# Side-chain requirements of a minibinder against Cas8c/Csd1

The surface covered by the binder combines a largely hydrophobic helical face with a loop at the start of the target chain. It belongs to the type I-C CRISPR-associated protein Cas8c/Csd1 from Prevotellaceae, of which the sequence studied here may be a single domain.

Target sequence: MNKKIKIMLDESNTNQGYLCGRLFAVLDRIQELAKEKSSIHERYMNAASATPASVFPTILNLSSHHMEKLEGKKNIYEKIKQEIIDKIPAAGFPAHLDLLDQGRFFIGYYHQRQDFFTKKEKENKK

Starting design, a helical minibinder of 90 residues: SEEEEKKRNEELLKIIIKLLVEELVNNEKGLEDIDNYEDLPPEIIDVFKEFAKMFNLDKYKDKDFAESLDDIIKMVKKELKKIKKEKKKQ

Computed backbone of the complex, before any changes:
């Protein structure tokens, strides 16, 4: 019986909007854990969802600096980040997302963010 | 233009609601008889709150929260009706 799971992260989904949304949630979470006062979602969400290629190099670079502050949690978030990036084509991030894929970006963001608090708690209880 | 951006954000919200309704229906999460905001799954309310915060929707600036949810209820009902109609054709 698993009544706590309301929304399920789709780890097999290869839609580029969805994947970019998941990645955005990871990078935003890393910044939160690094205790930075500004947030990536407040500054970059709109642009990242519309033109990922122009935004993700910047926020990935920011995240690399935040990652160094995570200590014991670094490996968990690095693994999740790499799993998502491995599904994005080697040619890079999409230059533009159409409106439907911008919606999928937001759903991917929401799914991944919810999963941090559900999946992490299960693993920590073991 | 500013008007074009507002229209785009409203259309984006409709798409997000559509995707979420489809997910909830496909996962059998009990999306039944939606007549008022108390019937809305908390997931839809949470998604709306996150979207409104991030995209600063002017349409909802001057509305109280209950009035904003009426619009969401209409969107959810529309998508449920479409899903039921499509299932009958299959």
């Amino acid at each position: 019986m698993n009544k706590k799971i309301k929304i399920m992260l789709d780890e097999s989904n290869t839609n580029q909007g969805y994947l970019c949304g998941r990645l955005f949630a990871v990078l935003d979470r890393i910044q939160e854990l690094a205790k930075e006062k500004s947030s990536i979602h407040e500054r970059y969400m709109n642009a990242a969802s519309a033109t990922p290629a122009s935004v993700f190099p910047t926020i990935l670079n920011l995240s690399s600096h935040h990652m160094e502050k995570l200590e014991g949690k670094k490996n968990i978030y690095e693994k999740i980040k790499q799993e998502i990036i491995d599904k994005i084509p080697a040619a890079g991030f999409p230059a533009h997302l159409d409106l439907l894929d911008q919606g999928r970006f937001f759903i991917g963001y929401y799914h991944q963010r919810q999963d941090f608090f559900t999946k992490k708690e299960k693993e920590n209880k073991k | 233009s500013e008007e074009e951006e507002k229209k785009r954000n409203e259309e984006l919200l409709k798409i997000i609601i559509k995707l979420l309704v489809e997910e909830l229906v496909n996962n059998e999460k009990g999306l039944e008889d939606i007549d008022n905001y108390e019937d809305l799954p908390p997931e839809i309310i949470d998604v709306f709150k996150e979207f409104a915060k991030m995209f600063n929707l002017d349409k909802y600036k001057d509305k109280d929260f209950a009035e904003s949810l009426d619009d969401i209820i209409k969107m959810v009902k529309k998508e449920l009706k479409k899903i039921k109609k499509e299932k009958k054709k299959q």

All structures and changes in binding are computed, and none is confirmed by measurement. Every substitution is made in the binder, and each variant is compared with the working design, which it replaces only if predicted to bind better.

## 1. A to P at position 66

Binder A66 lies in the third helix, without lasting contact with the target. Put simply, proline here is predicted to weaken binding. It also stays clear of the target, but binder E43, D46 and V47 lose their contacts with target I7, Y110 and F106, respectively, while binder M54 gains F106. Proline may distort the helix and disturb the neighbouring binding face.

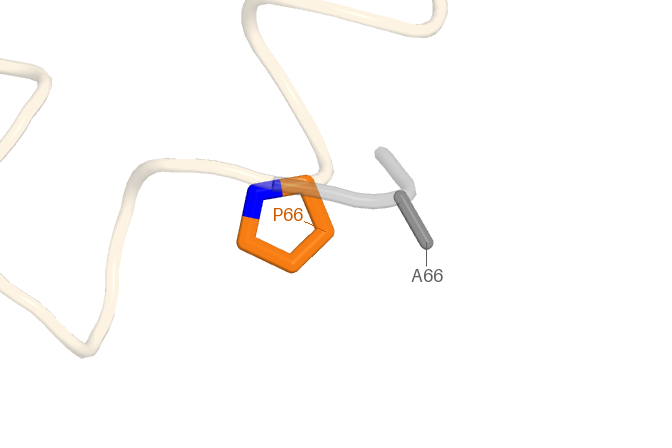
A to P at position 66, with the old binder laid onto the new pose and no target residue near enough to draw; close-ups show old side chains in gray, new ones in orange and target residues in blue. Throughout, dashed lines are the polar contacts of just the one model drawn; the text goes by what most predictions agree on, which may be fewer bonds.

## 2. K to F at position 29

Binder K29, in a loop, grazes target I5 and K6. Predicted target engagement is reduced with phenylalanine. The ring rests against target K3, and binder L12 and M54 gain target F106, but binder E43, D46 and V47 lose the same contacts as before. A hydrophobic ring may be poorly suited to this lysine-rich edge.

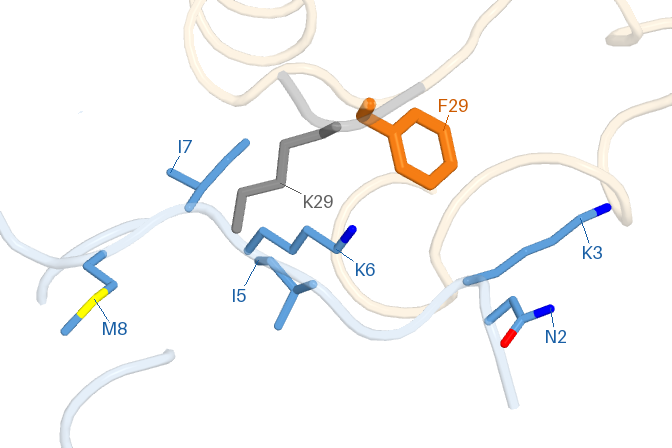
K to F at position 29, with target N2, K3, I5, K6, I7 and M8.

## 3. E to S at position 5

Binder E5, early in the first helix, lightly touches target N46. The substitution does not appreciably change predicted binding. Serine makes no persistent contact, suggesting that the original one contributes little.

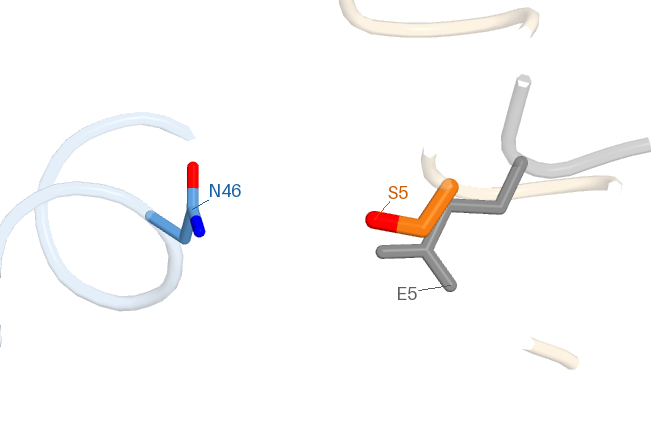
E to S at position 5, with target N46.

## 4. I to A at position 16

Binder I16, in the first helix, sits against target G103 and F106. Alanine is predicted to make the binder hold less tightly. It only brushes target F106 and I107, and probably leaves unfilled the space that glycine opens on the target helix.

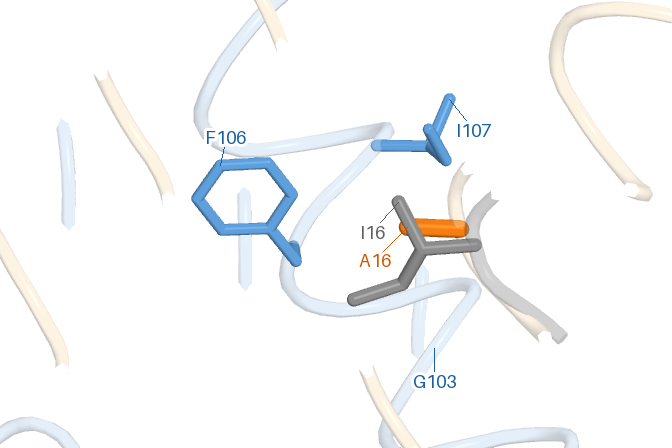
I to A at position 16, with target G103, F106 and I107.

## 5. E to Q at position 11, M to N at position 54 and F to I at position 55

Binder E11 grazes target L99. Binder M54, in the second helix, meets target H41, M45 and Y109, and the adjoining loop residue F55 covers target M45, N46 and F106. Predicted engagement falls sharply.

Binder Q11 lies against target L99, but N54 and I55 disengage. The pose shifts, separating binder I16 from target G103 and binder V47 from target F106. Loss of the hydrophobic pair is a plausible cause, although no single substitution is isolated.

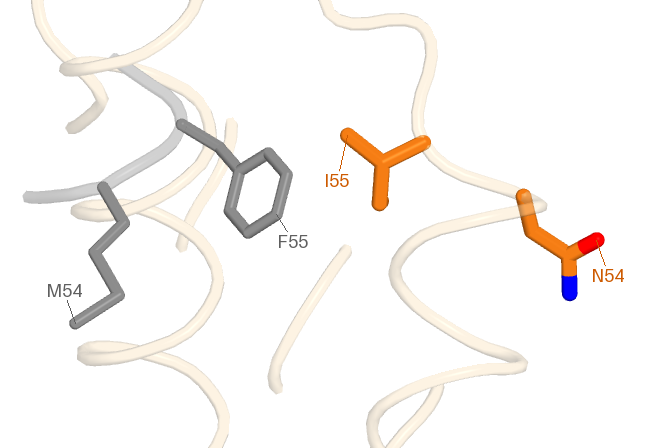
M to N at position 54 and F to I at position 55, with the old binder laid onto the new pose and no target residue near enough to draw.

## 6. K to R at position 29

Arginine replaces the binder lysine that skims target I5 and K6. Predicted binding is essentially unchanged. The same light contacts remain, as is reasonable for another long, positively charged side chain.

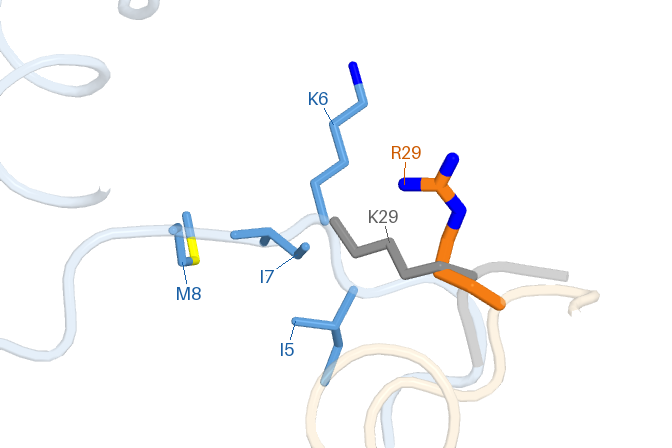
K to R at position 29, with target I5, K6, I7 and M8.

## 7. L to F at position 12

Binder L12, in the first helix, rests against target L99 and Q102. Phenylalanine is predicted to make the binder hold far less tightly. It keeps both partners and adds target G103, so lost contacts do not explain the result. The rigid ring may crowd the target helix.

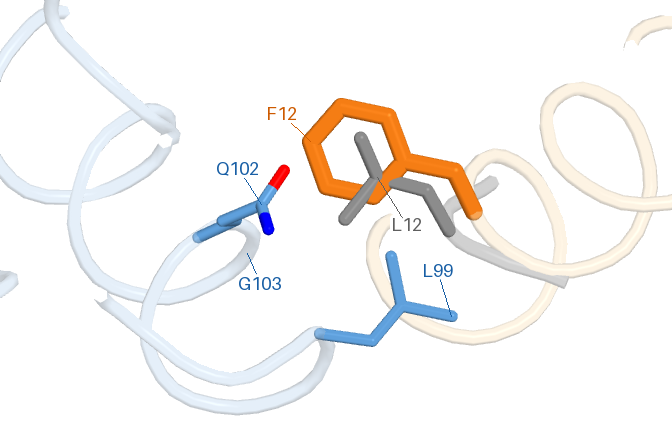
L to F at position 12, with target L99, Q102 and G103.

## 8. M to R at position 54

Binder M54 lies among target H41, M45 and Y109. With arginine, predicted engagement is reduced. The new side chain retains target M45 and hydrogen-bonds to the H41 backbone, but leaves Y109. Binder V47 also loses target F106, and binder F55 loses target M45. The hydrogen bond apparently cannot compensate for poorer hydrophobic packing.

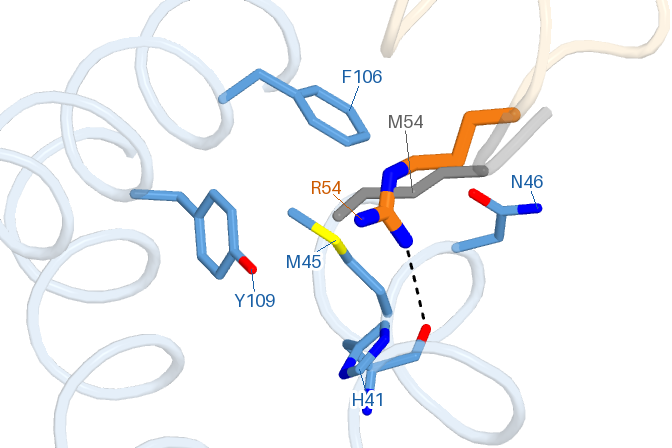
M to R at position 54, with target H41, M45, N46, F106 and Y109.

## 9. I to P at position 15, E to Q at position 23 and D to N at position 46

In the first helix, binder I15 contacts target L99 and L100, while binder E23 touches target I7 and hydrogen-bonds to H111. Binder D46, in the second helix, meets target Y110. Together, the substitutions greatly harm predicted binding. The variant cannot be placed reliably on the target, so its contacts are unknown. Proline within a binding helix is a likely culprit, but removing the two charges may also matter.

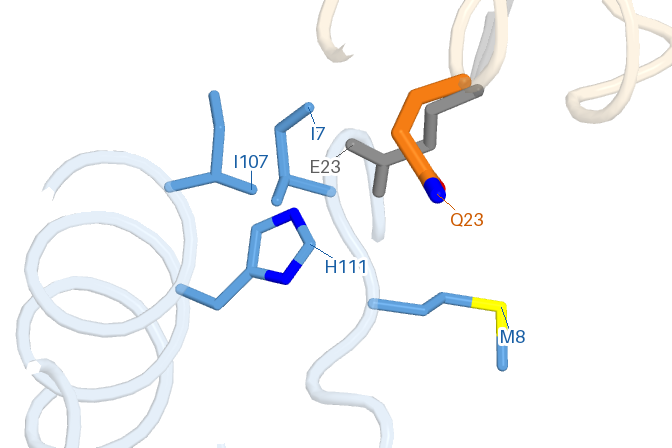
E to Q at position 23, with the variant laid onto the earlier design's pose and target I7, M8, I107 and H111 drawn.

## 10. E to K at position 11

Binder E11, in the first helix, makes only glancing contact with target L99. With lysine, the binder is predicted to hold much as before. The new side chain lies more fully against target L99, probably through its hydrocarbon portion, and the sign of the charge seems unimportant.

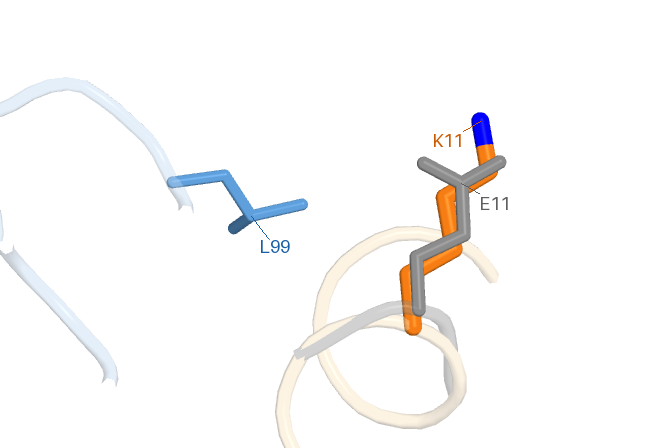
E to K at position 11, with target L99.

## 11. E to H at position 5

Histidine replaces the binder glutamate that brushes target N46. Predicted engagement is comparable to that of the working design. Like serine, histidine forms no lasting contact, consistent with a permissive position at the rim.

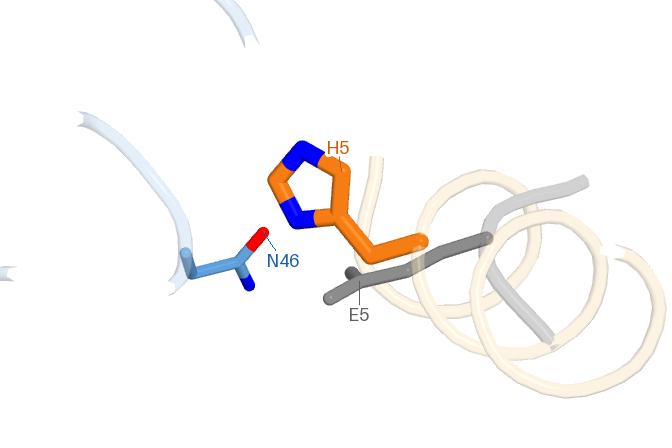
E to H at position 5, with target N46.

## 12. D to Y at position 46, F to L at position 51 and F to L at position 55

Binder D46 meets target Y110, binder F51 meets target F106, and binder F55 spans target M45, N46 and F106. The combination hurts predicted binding. Binder Y46 and L51 keep their partners, but L55 merely grazes target N46, and binder V47 loses target F106. Smaller side chains may cover this patch less well, though the three effects cannot be separated.

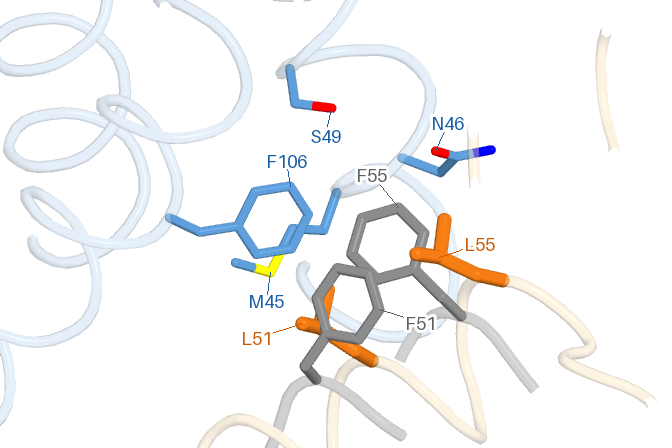
F to L at positions 55 and 51, with target M45, N46, S49 and F106.

## 13. I to A at position 73

Binder I73, in the third helix, has no persistent target contact. Put simply, alanine is predicted to tighten binding, and this variant becomes the working design. Alanine does not engage the target either, but binder R8 gains target L99 and binder M54 gains target F106. The effect appears indirect, perhaps through the way the binder's helices settle together.

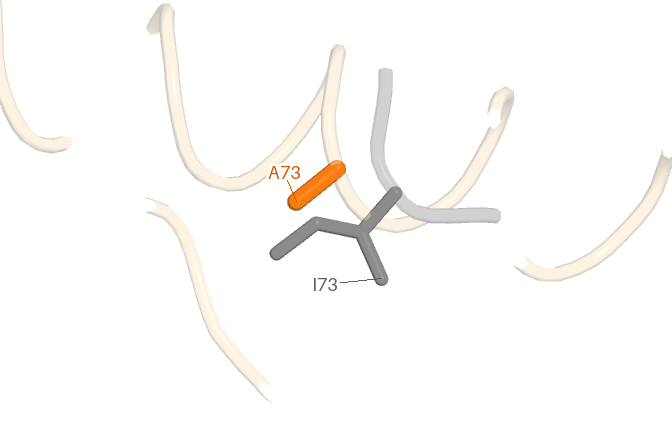
I to A at position 73, with no target residue near enough to draw.

## 14. E to N at position 5, K to L at position 29 and K to R at position 53

In the new working design, binder E5 hydrogen-bonds to target N46. Binder K29 skims target I5 and K6, and binder K53, in the second helix, grazes target E42. Predicted engagement is reduced.

Binder N5 disengages, L29 meets target I5, and R53 hydrogen-bonds to target Y109 while approaching the like-charged target R113. Binder R8 trades target L99 for hydrogen bonds to N46, S49 and Q102, and binder D46 and V47 lose their packing against target Y110 and F106. Charge repulsion and lost packing may both contribute, but no substitution can be singled out.

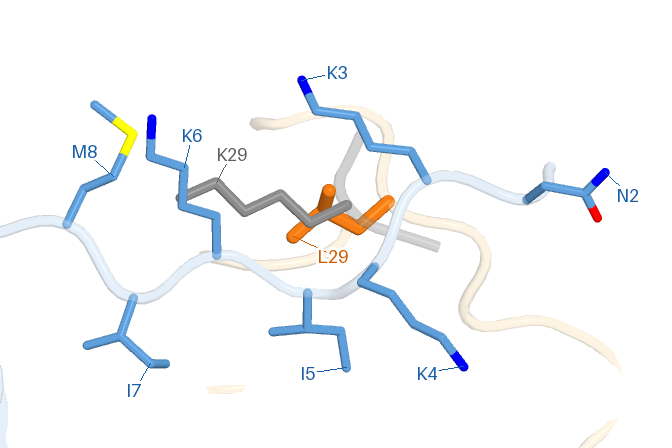
K to L at position 29, with target N2, K3, K4, I5, K6, I7 and M8.

## 15. L to I at position 24

Binder L24, late in the first helix, contacts target I7. Isoleucine makes little difference to predicted binding, and leucine is kept. The new side chain reaches both target I5 and I7, and binder E28 also gains I5. Either hydrophobic isomer seems adequate here.

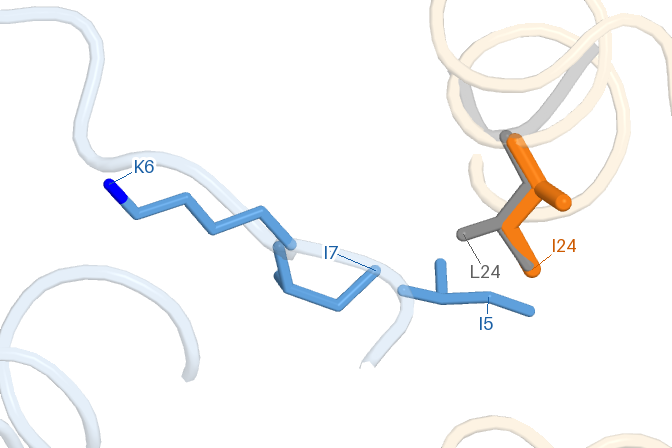
L to I at position 24, with target I5, K6 and I7.

## 16. I to F at position 16

Phenylalanine replaces the binder isoleucine seated against target G103 and F106. The binder is predicted to hold far less tightly. The ring contacts target F106 and I107 but leaves G103, and binder R8, D46 and V47 lose their packing against target L99, Y110 and F106, respectively. Binder R8 gains a hydrogen bond to target Q102, as does the binder E43 backbone to target Y110. Since alanine is also unfavorable, the site probably requires a side chain of intermediate size.

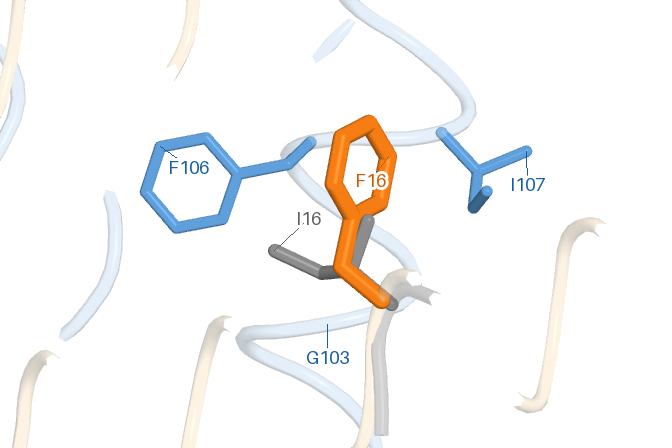
I to F at position 16, with target G103, F106 and I107.

## 17. D to E at position 46

Binder D46 now rests against target Y110, hydrogen-bonds to it and forms a salt bridge with target R113. Predicted engagement with glutamate is comparable, so aspartate stays. Glutamate preserves the interactions with target Y110 but not the salt bridge, which therefore seems dispensable.

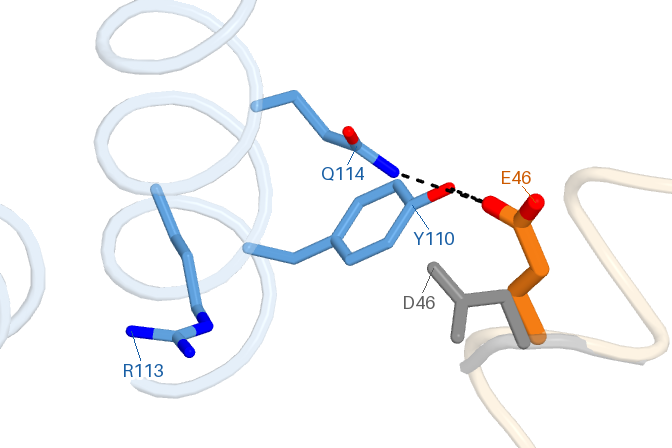
D to E at position 46, with target Y110, R113 and Q114.

## 18. E to T at position 5

Threonine replaces the binder glutamate that hydrogen-bonds to target N46. Predicted binding is about the same, and the substitution is not retained. Threonine makes no lasting contact, while binder R8 leaves target L99 and hydrogen-bonds to N46 and Q102, possibly offsetting the loss.

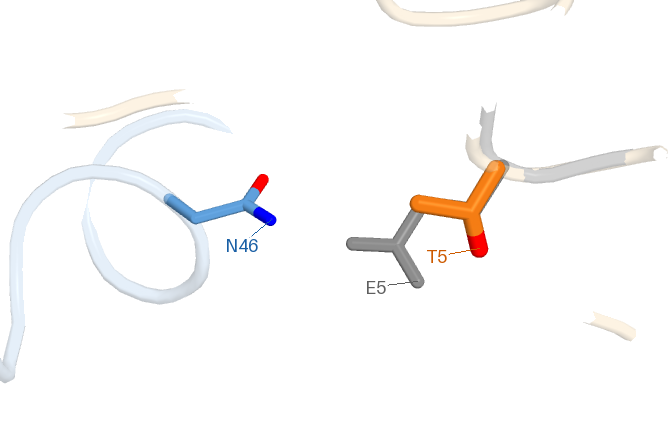
E to T at position 5, with target N46.

## 19. L to M at position 12, L to M at position 24 and F to I at position 65

Binder L12 contacts target L99 and Q102, binder L24 contacts target I7, and binder F65, in the third helix, does not engage the target. Together, these substitutions are predicted to tighten binding, and the variant becomes the working design.

Binder M12 retains target Q102, M24 spans target I5 and I7, and I65 remains off the interface. Binder E11, L31 and E43 gain target L99, I5 and K4, respectively. Flexible methionines may allow a closer fit, but the improvement can only be assigned to the set.

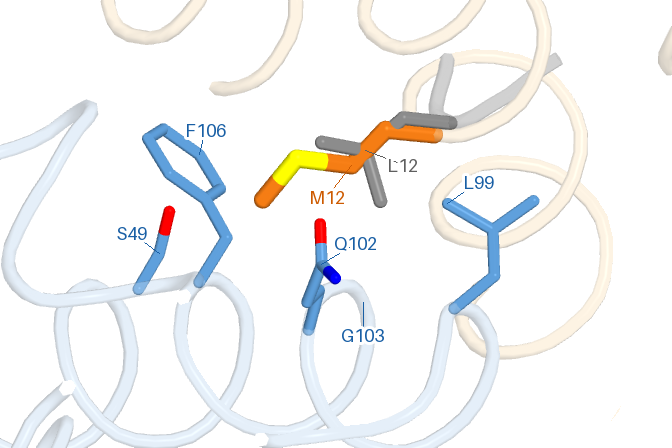
L to M at position 12, with target S49, L99, Q102, G103 and F106.

## The best design and what the target requires

The best design combines I to A at position 73 with the substitutions of variant 19. Its interface is modelled with confidence, and it is predicted to bind far better than the starting design.

Final sequence: SEEEEKKRNEEMLKIIIKLLVEEMVNNEKGLEDIDNYEDLPPEIIDVFKEFAKMFNLDKYKDKDIAESLDDIAKMVKKELKKIKKEKKKQ

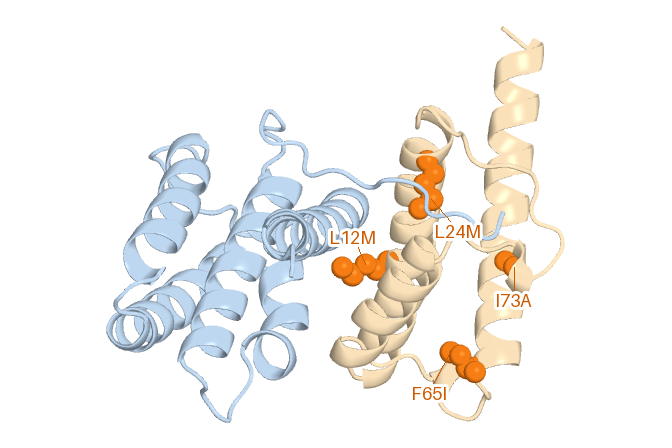
The final complex, with the target in pale blue, the binder in pale orange and the side chains that differ from the start as orange spheres.

The predictions favor a closely fitted hydrophobic centre. Binder I15, I16, L19 and L20 cover the target helix from L99 to I107, with a medium-sized aliphatic side chain preferred at position 16 and leucine or methionine suitable at position 12. Binder V47, F51, M54 and F55 surround target F106, and the last two extend to target M45. Methionine at position 54 and the two aromatic rings appear worth keeping, and every variant seen to lose the contact between binder V47 and target F106 is predicted to bind more weakly.

At the edges, a hydrophobic side chain at binder position 24 suits target I5 and I7, and an acid at binder position 46 suits target Y110. Binder E23 hydrogen-bonds to target H111 and binder R8 to target N46, S49 and Q102, although neither is tested alone. Binder positions 5 and 11 tolerate varied polar residues, and position 29 accepts lysine or arginine. Smaller side chains in the third helix may help indirectly.

The predictions disfavor proline within the helices, phenylalanine at binder positions 12, 16 and 29, alanine at position 16, and polar replacements for M54. Added contacts at the rim do not appear to repay a disturbed hydrophobic centre.